Researcher: The target is peptide methionine sulfoxide reductase from Rhodobacterales: MTTAELQAFLAAFDALPLGAFTSLADGRKYAVIRQNLAAGKAQKLVARELGGGDYISLNLYRLASGARLKPCEMPAEKVVRFVLDLNVME

The starting binder is a nanobody, numbered sequentially rather than by an antibody scheme: EVQLLESGGGEVQPGGSLRLSCAASGFDFSGYKMHWYRQAPGKQREWVSTIHNSGTGYYAESVKGRFTISRDNAKNTLYLQMSSLRAEDTAVYYCARHSAHVPSGAVWGQGTLVTVKP

Folding the sequences together gives this model.
């Protein structure tokens, strides 16, 4: 992924609601949960496709040294592109 | 077929303004976030701004307060209003739609050149 896409990702991720919400990515529906952990120093996002098999999981750590993205057993490009496409329904 | 077509670029003096447009076709425009990127000669492409389908916009720090992203879902058009332009804003500007489901990747326009004269 490019630096430009990572910049776009961080802005898009911070704009998502906390808690549970429904979203669209590339026309497919997902149930998404975004949680703050460790008093906001860590964040988790999990998404499951409604009526399909796709699954997204990532942690984002906000350290004094900067933000660190940790996908859960999937490529970083997958989770970045998901968030860049993702539209919150309603 | 998904297409994006940028327009509105040109030469402008420092402190000037331009409005860029991106005409979209071939997809449900109102259902997607839309993005602006730019690439100056000899540099890597950089992110400029993103707009949610609801109209909420986000900006890179380098353009915050000077650029405004907007969209008209009825016209399938994305806009970038640029004000207080500086020499470092000289670049080819691209609109983009990302896709979560590789391999098709993001769709880009051909770009529109903005030149801020010294």
């Amino acid at each position: 992924m490019t630096t430009a896409e990572l910049q776009a990702f961080l802005a898009a991720f911070d704009a998502l609601p906390l808690g549970a919400f429904t979203s669209l990515a590339d026309g497919r529906k997902y149930a998404v949960i975004r949680q703050n952990l460790a008093a906001g120093k860590a964040q988790k996002l999990v998404a499951r496709e409604l009526g399909g098999g796709d699954y997204i999981s990532l942690n984002l750590y906000r350290l004094a040294s900067g933000a660190r993205l940790k996908p859960c057993e999937m490529p970083a490009e997958k989770v970045v592109r998901f968030v860049l496409d993702l539209n919150v329904m309603e | 077929e998904v297409q994006l077509l940028e327009s509105g670029g040109g030469e402008v003096q420092p402190g000037g303004s331009l409005r860029l447009s991106c005409a979209a076709s071939g997809f449900d425009f109102s259902g997607y976030k839309m993005h602006w990127y730019r690439q100056a000669p000899g540099k890597q492409r950089e992110w400029v701004s993103t707009i949610h389908n609801s109209g909420t916009g986000y900006y890179a720090e380098s353009v915050k307060g000077r650029f405004t992203i907007s969209r008209d879902n009825a016209k399938n058009t994305l806009y970038l209003q640029m004000s207080s332009l500086r020499a470092e804003d000289t670049a080819v500007y691209y609109c983009a739609r990302h896709s979560a489901h590789v391999p098709s990747g993001a769709v880009w326009g051909q770009g529109t050149l903005v030149t801020v004269k010294p």

How does it sit?

Modeller: Every structure and outcome here is computed, and only experiments could confirm them. The binder's framework residues Tyr37 and Trp47 lie against the helix near the target's N-terminus. CDR1 and CDR2 meet the stretch around target Asn87, while CDR3 reaches from target Glu5 across to Asp26.

Researcher: Does H98Y, in CDR3, improve recognition of the target?

Modeller: Yes, predicted recognition improves. Binder His98 rests against target Glu5 and Leu84. Tyrosine keeps those contacts and adds a hydrogen bond to Glu5, probably thanks to its longer reach. Binder His35 also settles against target Leu84. This mutant becomes the incumbent, the design on which further swaps are made.

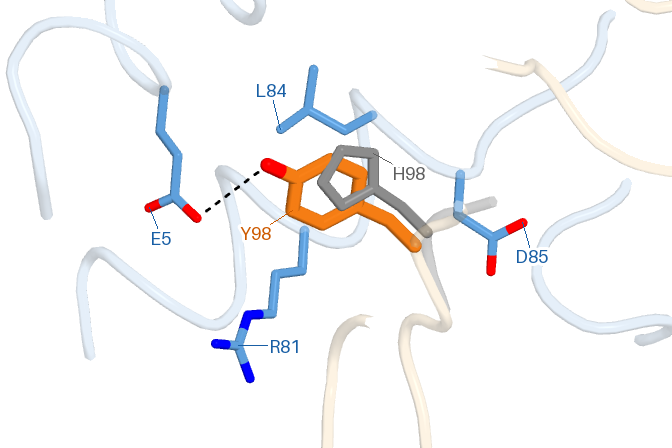
H98Y, with the old side chain gray, the new one orange, and target Glu5, Arg81, Leu84 and Asp85 blue. Throughout, dashed lines are the polar contacts of just the one model drawn; only those that persist from model to model count as bonds in the text.

Researcher: Does Y32A, in CDR1, make it a weaker binder?

Modeller: Not weaker, just about equivalent in the prediction. Binder Tyr32 hydrogen-bonds to target Asp26 and leans on Asp85, whereas alanine only grazes Asn87. Binder Arg97 gains a salt bridge to target Asp26, which may compensate. The incumbent keeps tyrosine.

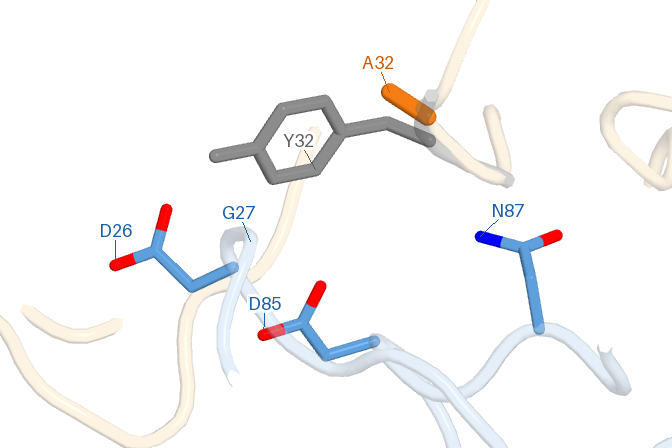
Y32A beside target Asp26, Gly27, Asp85 and Asn87.

Researcher: Is H52W, in CDR2, an upgrade over the incumbent?

Modeller: Yes, it's a predicted upgrade. Binder His52 hydrogen-bonds to the backbone of target Val88. Tryptophan trades that bond for packing against Ala15, Leu16 and Val88, a nonpolar patch that plausibly suits its broad ring. The swap is carried forward.

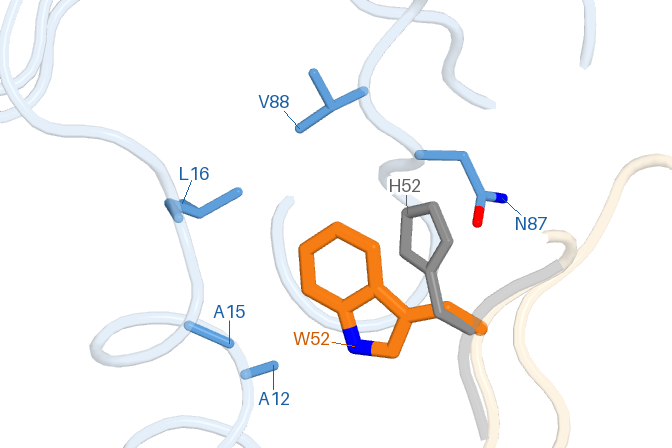
H52W among target Ala12, Ala15, Leu16, Asn87 and Val88.

Researcher: True or false: S99E, in CDR3, would favor binding.

Modeller: False; it is expected to disfavor binding strongly. Binder Ser99 hydrogen-bonds to target Asp26, while glutamate merely brushes Asp85. Binder Tyr32 also loses hold of both aspartates. A longer, negative side chain is probably repelled by this acidic surface.

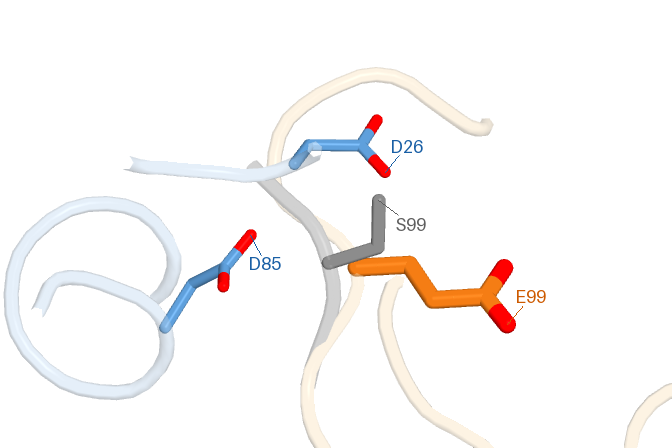
S99E with target Asp26 and Asp85.

Researcher: Does W52D+Y98N improve recognition?

Modeller: No, predicted recognition worsens greatly. The binder gives up the ring covering target Ala15, Leu16 and Val88, and the one against Glu5 and Leu84. No reliable pose emerges. Small polar side chains probably cannot replace that packing, but this pair doesn't apportion the damage.

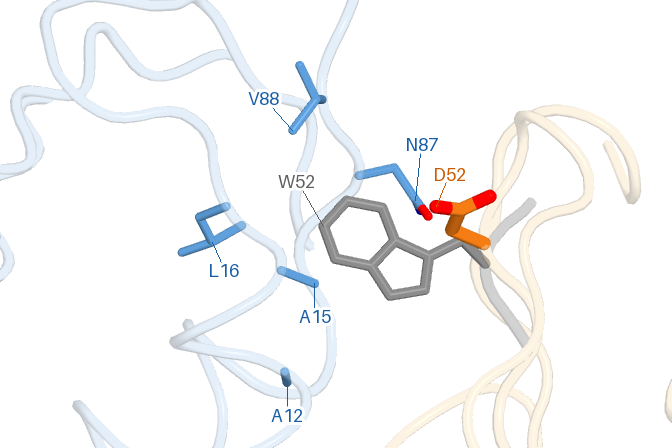
W52D near target Ala15, Leu16 and Val88.

Researcher: Would Y98R make this a weaker binder?

Modeller: Yes, a far weaker one by prediction. Binder Tyr98 bonds to target Glu5 and lies against Leu84; with arginine, the binder cannot be placed with confidence. A positive charge might seem suited to Glu5, but a flexible chain may be a poor substitute for the ring.

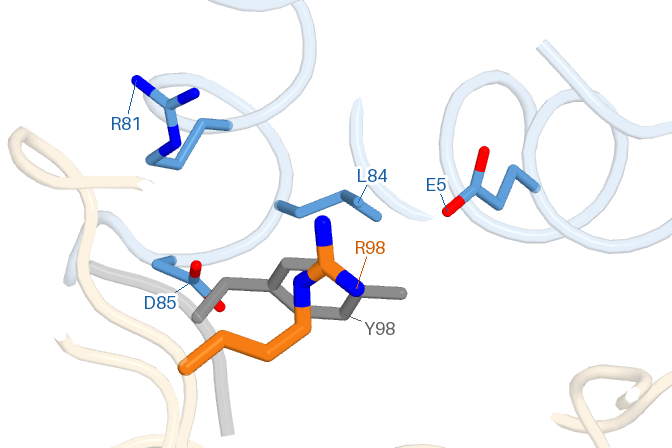
Y98R beside target Glu5, Arg81, Leu84 and Asp85.

Researcher: Is G31N+V102S, in CDR1 and CDR3, an upgrade?

Modeller: Yes, it's modelled as an upgrade. Binder Asn31 keeps glycine's backbone hydrogen bond to target Asn87 and adds packing on Leu24. Binder Val102 only skims target Arg81, and serine skims Arg81 and Asp26. Elsewhere, binder Lys33 gains contact with target Leu84, while binder His101 meets target Asp54 and exchanges its Asp26 hydrogen bond for a backbone one. Neither swap can be credited alone, and both join the incumbent.

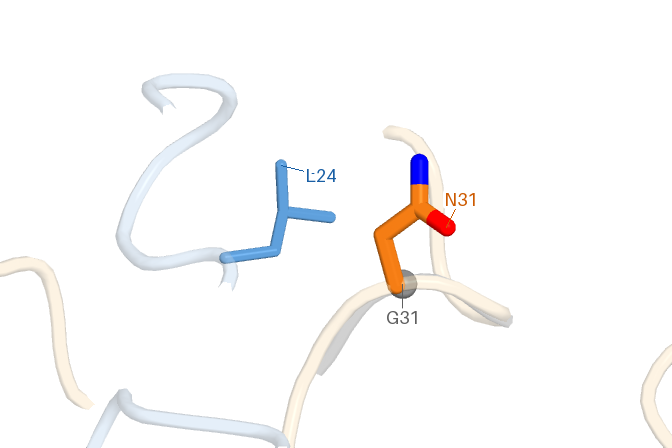
G31N next to target Leu24.

Researcher: True or false: Y98N by itself would favor binding.

Modeller: False; it would heavily disfavor predicted binding. In the incumbent, Tyr98 lies against target Glu5, Arg81 and Leu84 and bonds to Glu5. The mutant has no dependable pose. Asparagine can form hydrogen bonds, but is probably too short to span that surface.

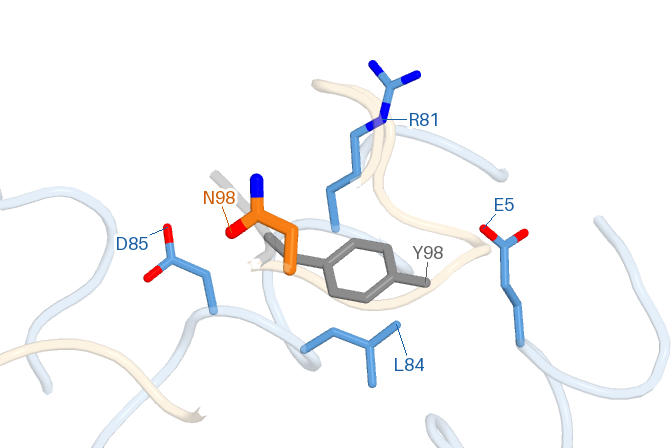
Y98N laid onto the earlier design's pose, with target Glu5, Arg81 and Leu84.

Researcher: Does Y98F+H101G, both in CDR3, confer better recognition?

Modeller: No, computed recognition is much worse, and the placement is uncertain. Phenylalanine lacks the hydroxyl available to target Glu5. Glycine removes the binder's His101 ring, which lies against target Asp26 and Arg28 and hydrogen-bonds to Tyr30 and Asp54. Either loss could be responsible.

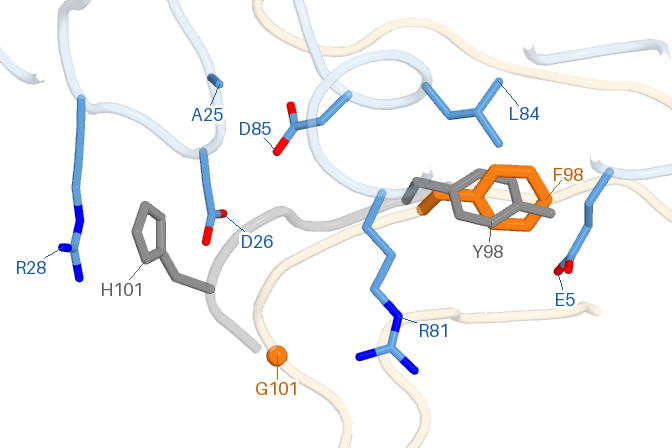
Y98F+H101G laid onto the earlier design's pose, with target Glu5, Asp26, Arg28 and Leu84.

Researcher: Does K33L+H101Y weaken the binder?

Modeller: Yes, it is predicted to be much weaker. Binder Lys33, in CDR1, hydrogen-bonds to the backbone of target Val83 and Leu86, which leucine's side chain cannot do. Tyrosine meanwhile puts a larger ring where histidine meets target Tyr30 and Asp54. Without a trustworthy pose, their separate effects are unclear.

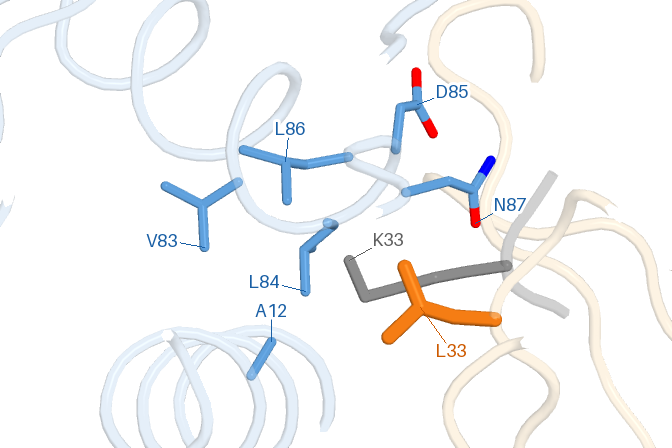
K33L near target Val83, Leu84 and Leu86.

Researcher: Is K33R+S99P an upgrade over the incumbent?

Modeller: No, it's a large predicted downgrade, with no settled pose. Arginine keeps the charge, but its broad tip may not fit the target backbone at Val83 and Leu86. Proline removes the hydroxyl facing target Asp26 and constrains CDR3. Either or both may matter.

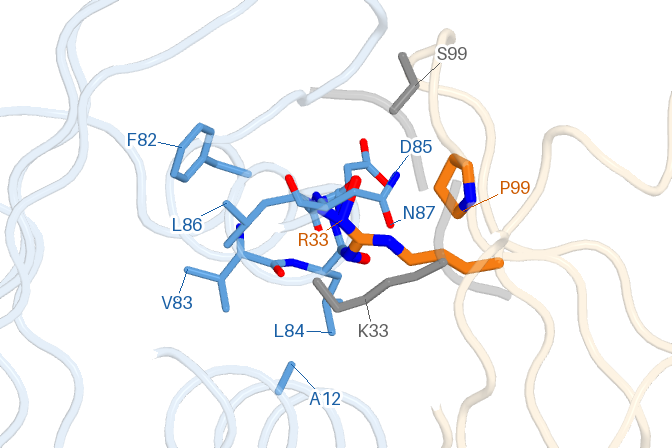
K33R+S99P with target Val83, Leu84, Asp85 and Leu86.

Researcher: True or false: Y58M+G105Q, in CDR2 and CDR3, would favor binding.

Modeller: False; modelled binding suffers badly. Binder Tyr58 rests on target Ala15, and binder Gly105 scarcely reaches target Arg81. The mutant cannot be positioned reliably, and those modest contacts don't explain so large a drop.

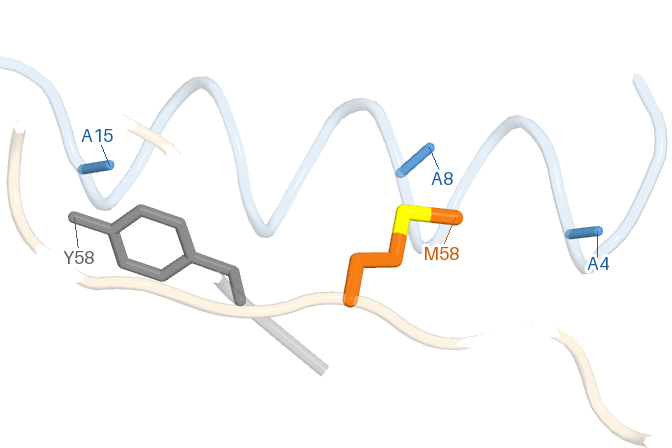
Y58M beside target Ala4, Ala8 and Ala15.

Researcher: Does K33H improve recognition?

Modeller: No, predicted recognition falls sharply. Binder Lys33 bonds to the target backbone at Val83 and Leu86 and lies along Leu84 and Leu86, while histidine yields no convincing pose. Being shorter and mostly neutral, it probably cannot stand in for lysine's long chain and charged tip.

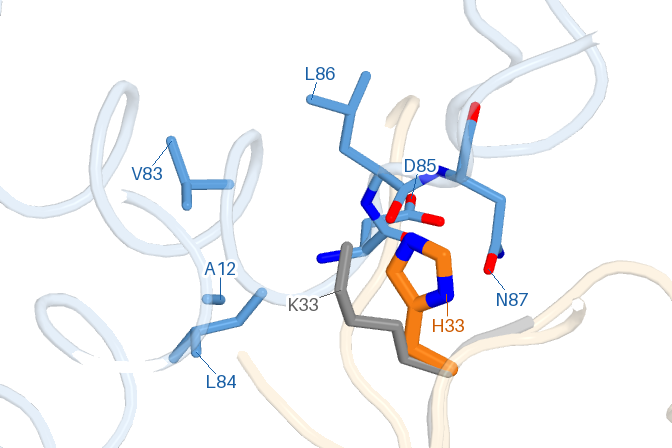
K33H laid onto the earlier design's pose, with target Val83, Leu84 and Leu86.

Researcher: Is the binder weaker with A100H, in CDR3?

Modeller: Yes, it is expected to be weaker. Binder Ala100 sits against target Phe82 and Asp85, with a backbone hydrogen bond to Asp85. Histidine keeps that bond and the Phe82 contact, and adds a bond to target Asp54. However, it and binder Tyr32 no longer pack against Asp85, and binder Trp52 loses target Ala12 and Leu16. The extra bulk may shift the binder.

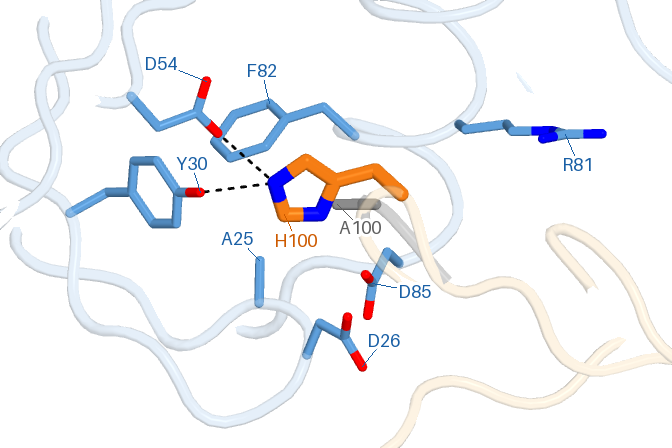
A100H among target Asp54, Phe82 and Asp85.

Researcher: Is K33Q+A100Y an upgrade?

Modeller: No, it's a steep downgrade in predicted binding. Glutamine preserves lysine's bonds to the target backbone but loses its packing on Leu86. Tyrosine retains alanine's contacts and adds target Asp26, Asp54, Ile56, Lys78 and Arg81. Binder Asn31 and His101 stop packing on target Leu24 and Asp54, respectively. The contacts alone don't account for the size of the fall; lost charge or crowding might.

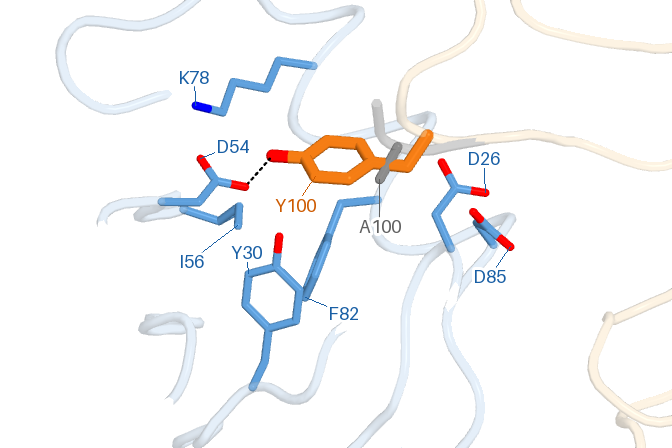
A100Y with target Asp54, Ile56, Lys78, Phe82 and Asp85.

Researcher: True or false: relative to the incumbent, W52L would favor binding.

Modeller: False; it is computed to disfavor binding. The incumbent's Trp52 covers target Ala12, Ala15, Leu16, Asn87 and Val88, whereas leucine just grazes Asn87. Binder Lys33 picks up target Asp85, apparently too little to compensate. The patch seems to need breadth as well as nonpolar character.

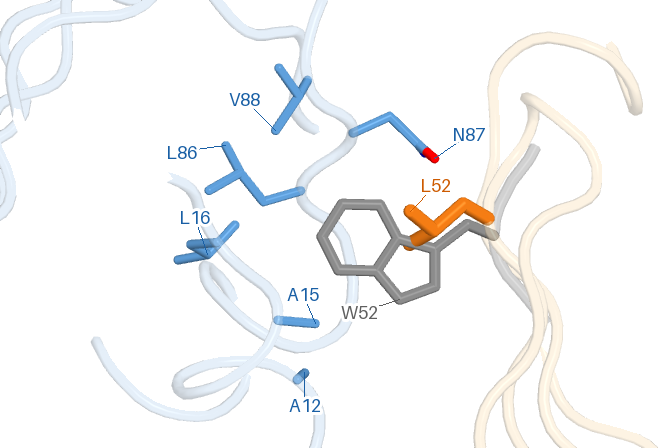
W52L near target Ala12, Ala15, Leu16, Asn87 and Val88.

Researcher: Does H101Y alone improve recognition?

Modeller: No, modelled recognition worsens. Tyrosine reproduces most of histidine's contacts, including the bonds to target Tyr30 and Asp54, but loses the backbone bond to Asp26. Binder Tyr58 gains target Ala11 and Ala12, yet binder Trp52 loses target Ala12 and Leu16, and binder Lys33 loses target Leu84. The larger ring may tilt the interface.

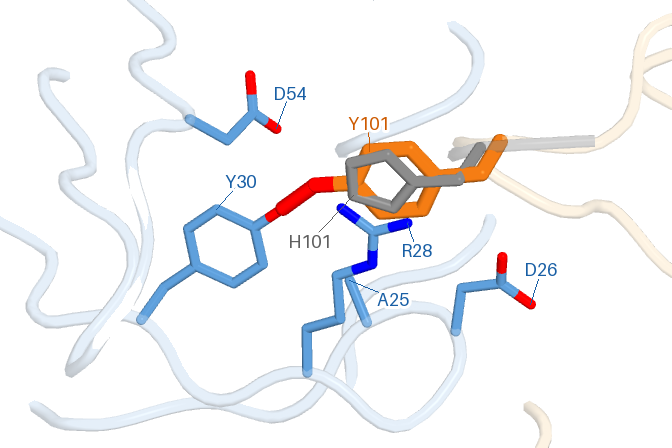
H101Y beside target Asp26, Arg28, Tyr30 and Asp54.

Researcher: Does Y98R+S99G make a weaker binder?

Modeller: Yes, far weaker in the prediction, with no credible pose. The binder loses the ring against target Glu5, Arg81 and Leu84, and the hydroxyl facing Asp26. Y98R alone fares very poorly in an earlier incumbent, so glycine's share is unknown.

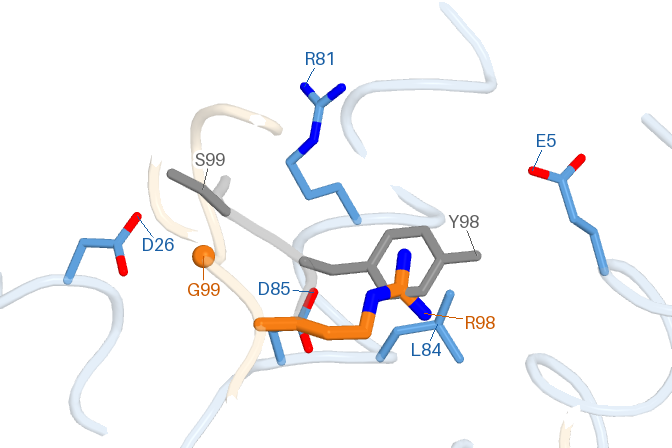
Y98R+S99G with target Glu5, Asp26, Arg81 and Leu84.

Researcher: Which design comes out best overall?

Modeller: The one carrying G31N+H52W+Y98 from H98Y, together with V102S. It is predicted to bind far better than the start, and its modelled interface is confident: EVQLLESGGGEVQPGGSLRLSCAASGFDFSNYKMHWYRQAPGKQREWVSTIWNSGTGYYAESVKGRFTISRDNAKNTLYLQMSSLRAEDTAVYYCARYSAHSPSGAVWGQGTLVTVKP

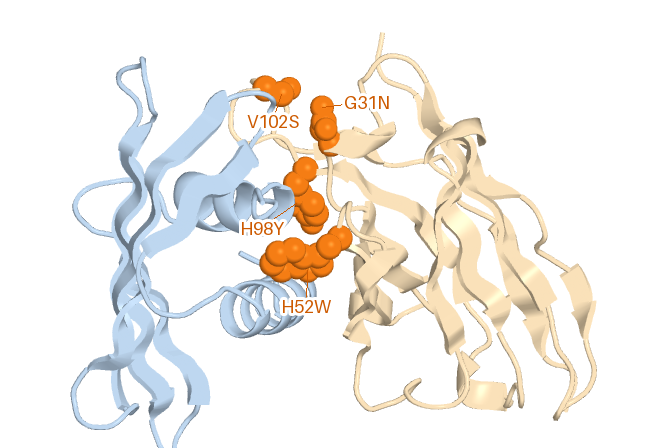
The whole final complex, with the target pale blue, the binder pale orange, and side chains that differ from the start as orange spheres.

Researcher: What does this target want from a binder?

Modeller: The predictions favor large aromatics at binder positions 52 and 98. Tryptophan at 52 covers the target's nonpolar patch around Ala15, Leu16 and Val88, outdoing histidine and leucine. Tyrosine at 98 combines packing on target Leu84 with a hydrogen bond to Glu5, outdoing histidine and, by a wide margin, arginine and asparagine.

They also favor keeping the binder's Lys33 for the target backbone at Val83 and Leu86, a small, neutral Ser99 for target Asp26, a compact Ala100 against target Phe82 and Asp85, and His101 for target Tyr30 and Asp54. Binder Asn31 and Ser102 are supported only as a pair, as is retaining Tyr58 and Gly105, while Tyr32 tolerates alanine.

They argue against an acidic side chain at binder position 99 and extra bulk at 100 or 101, where local contacts can look good while packing elsewhere slips away.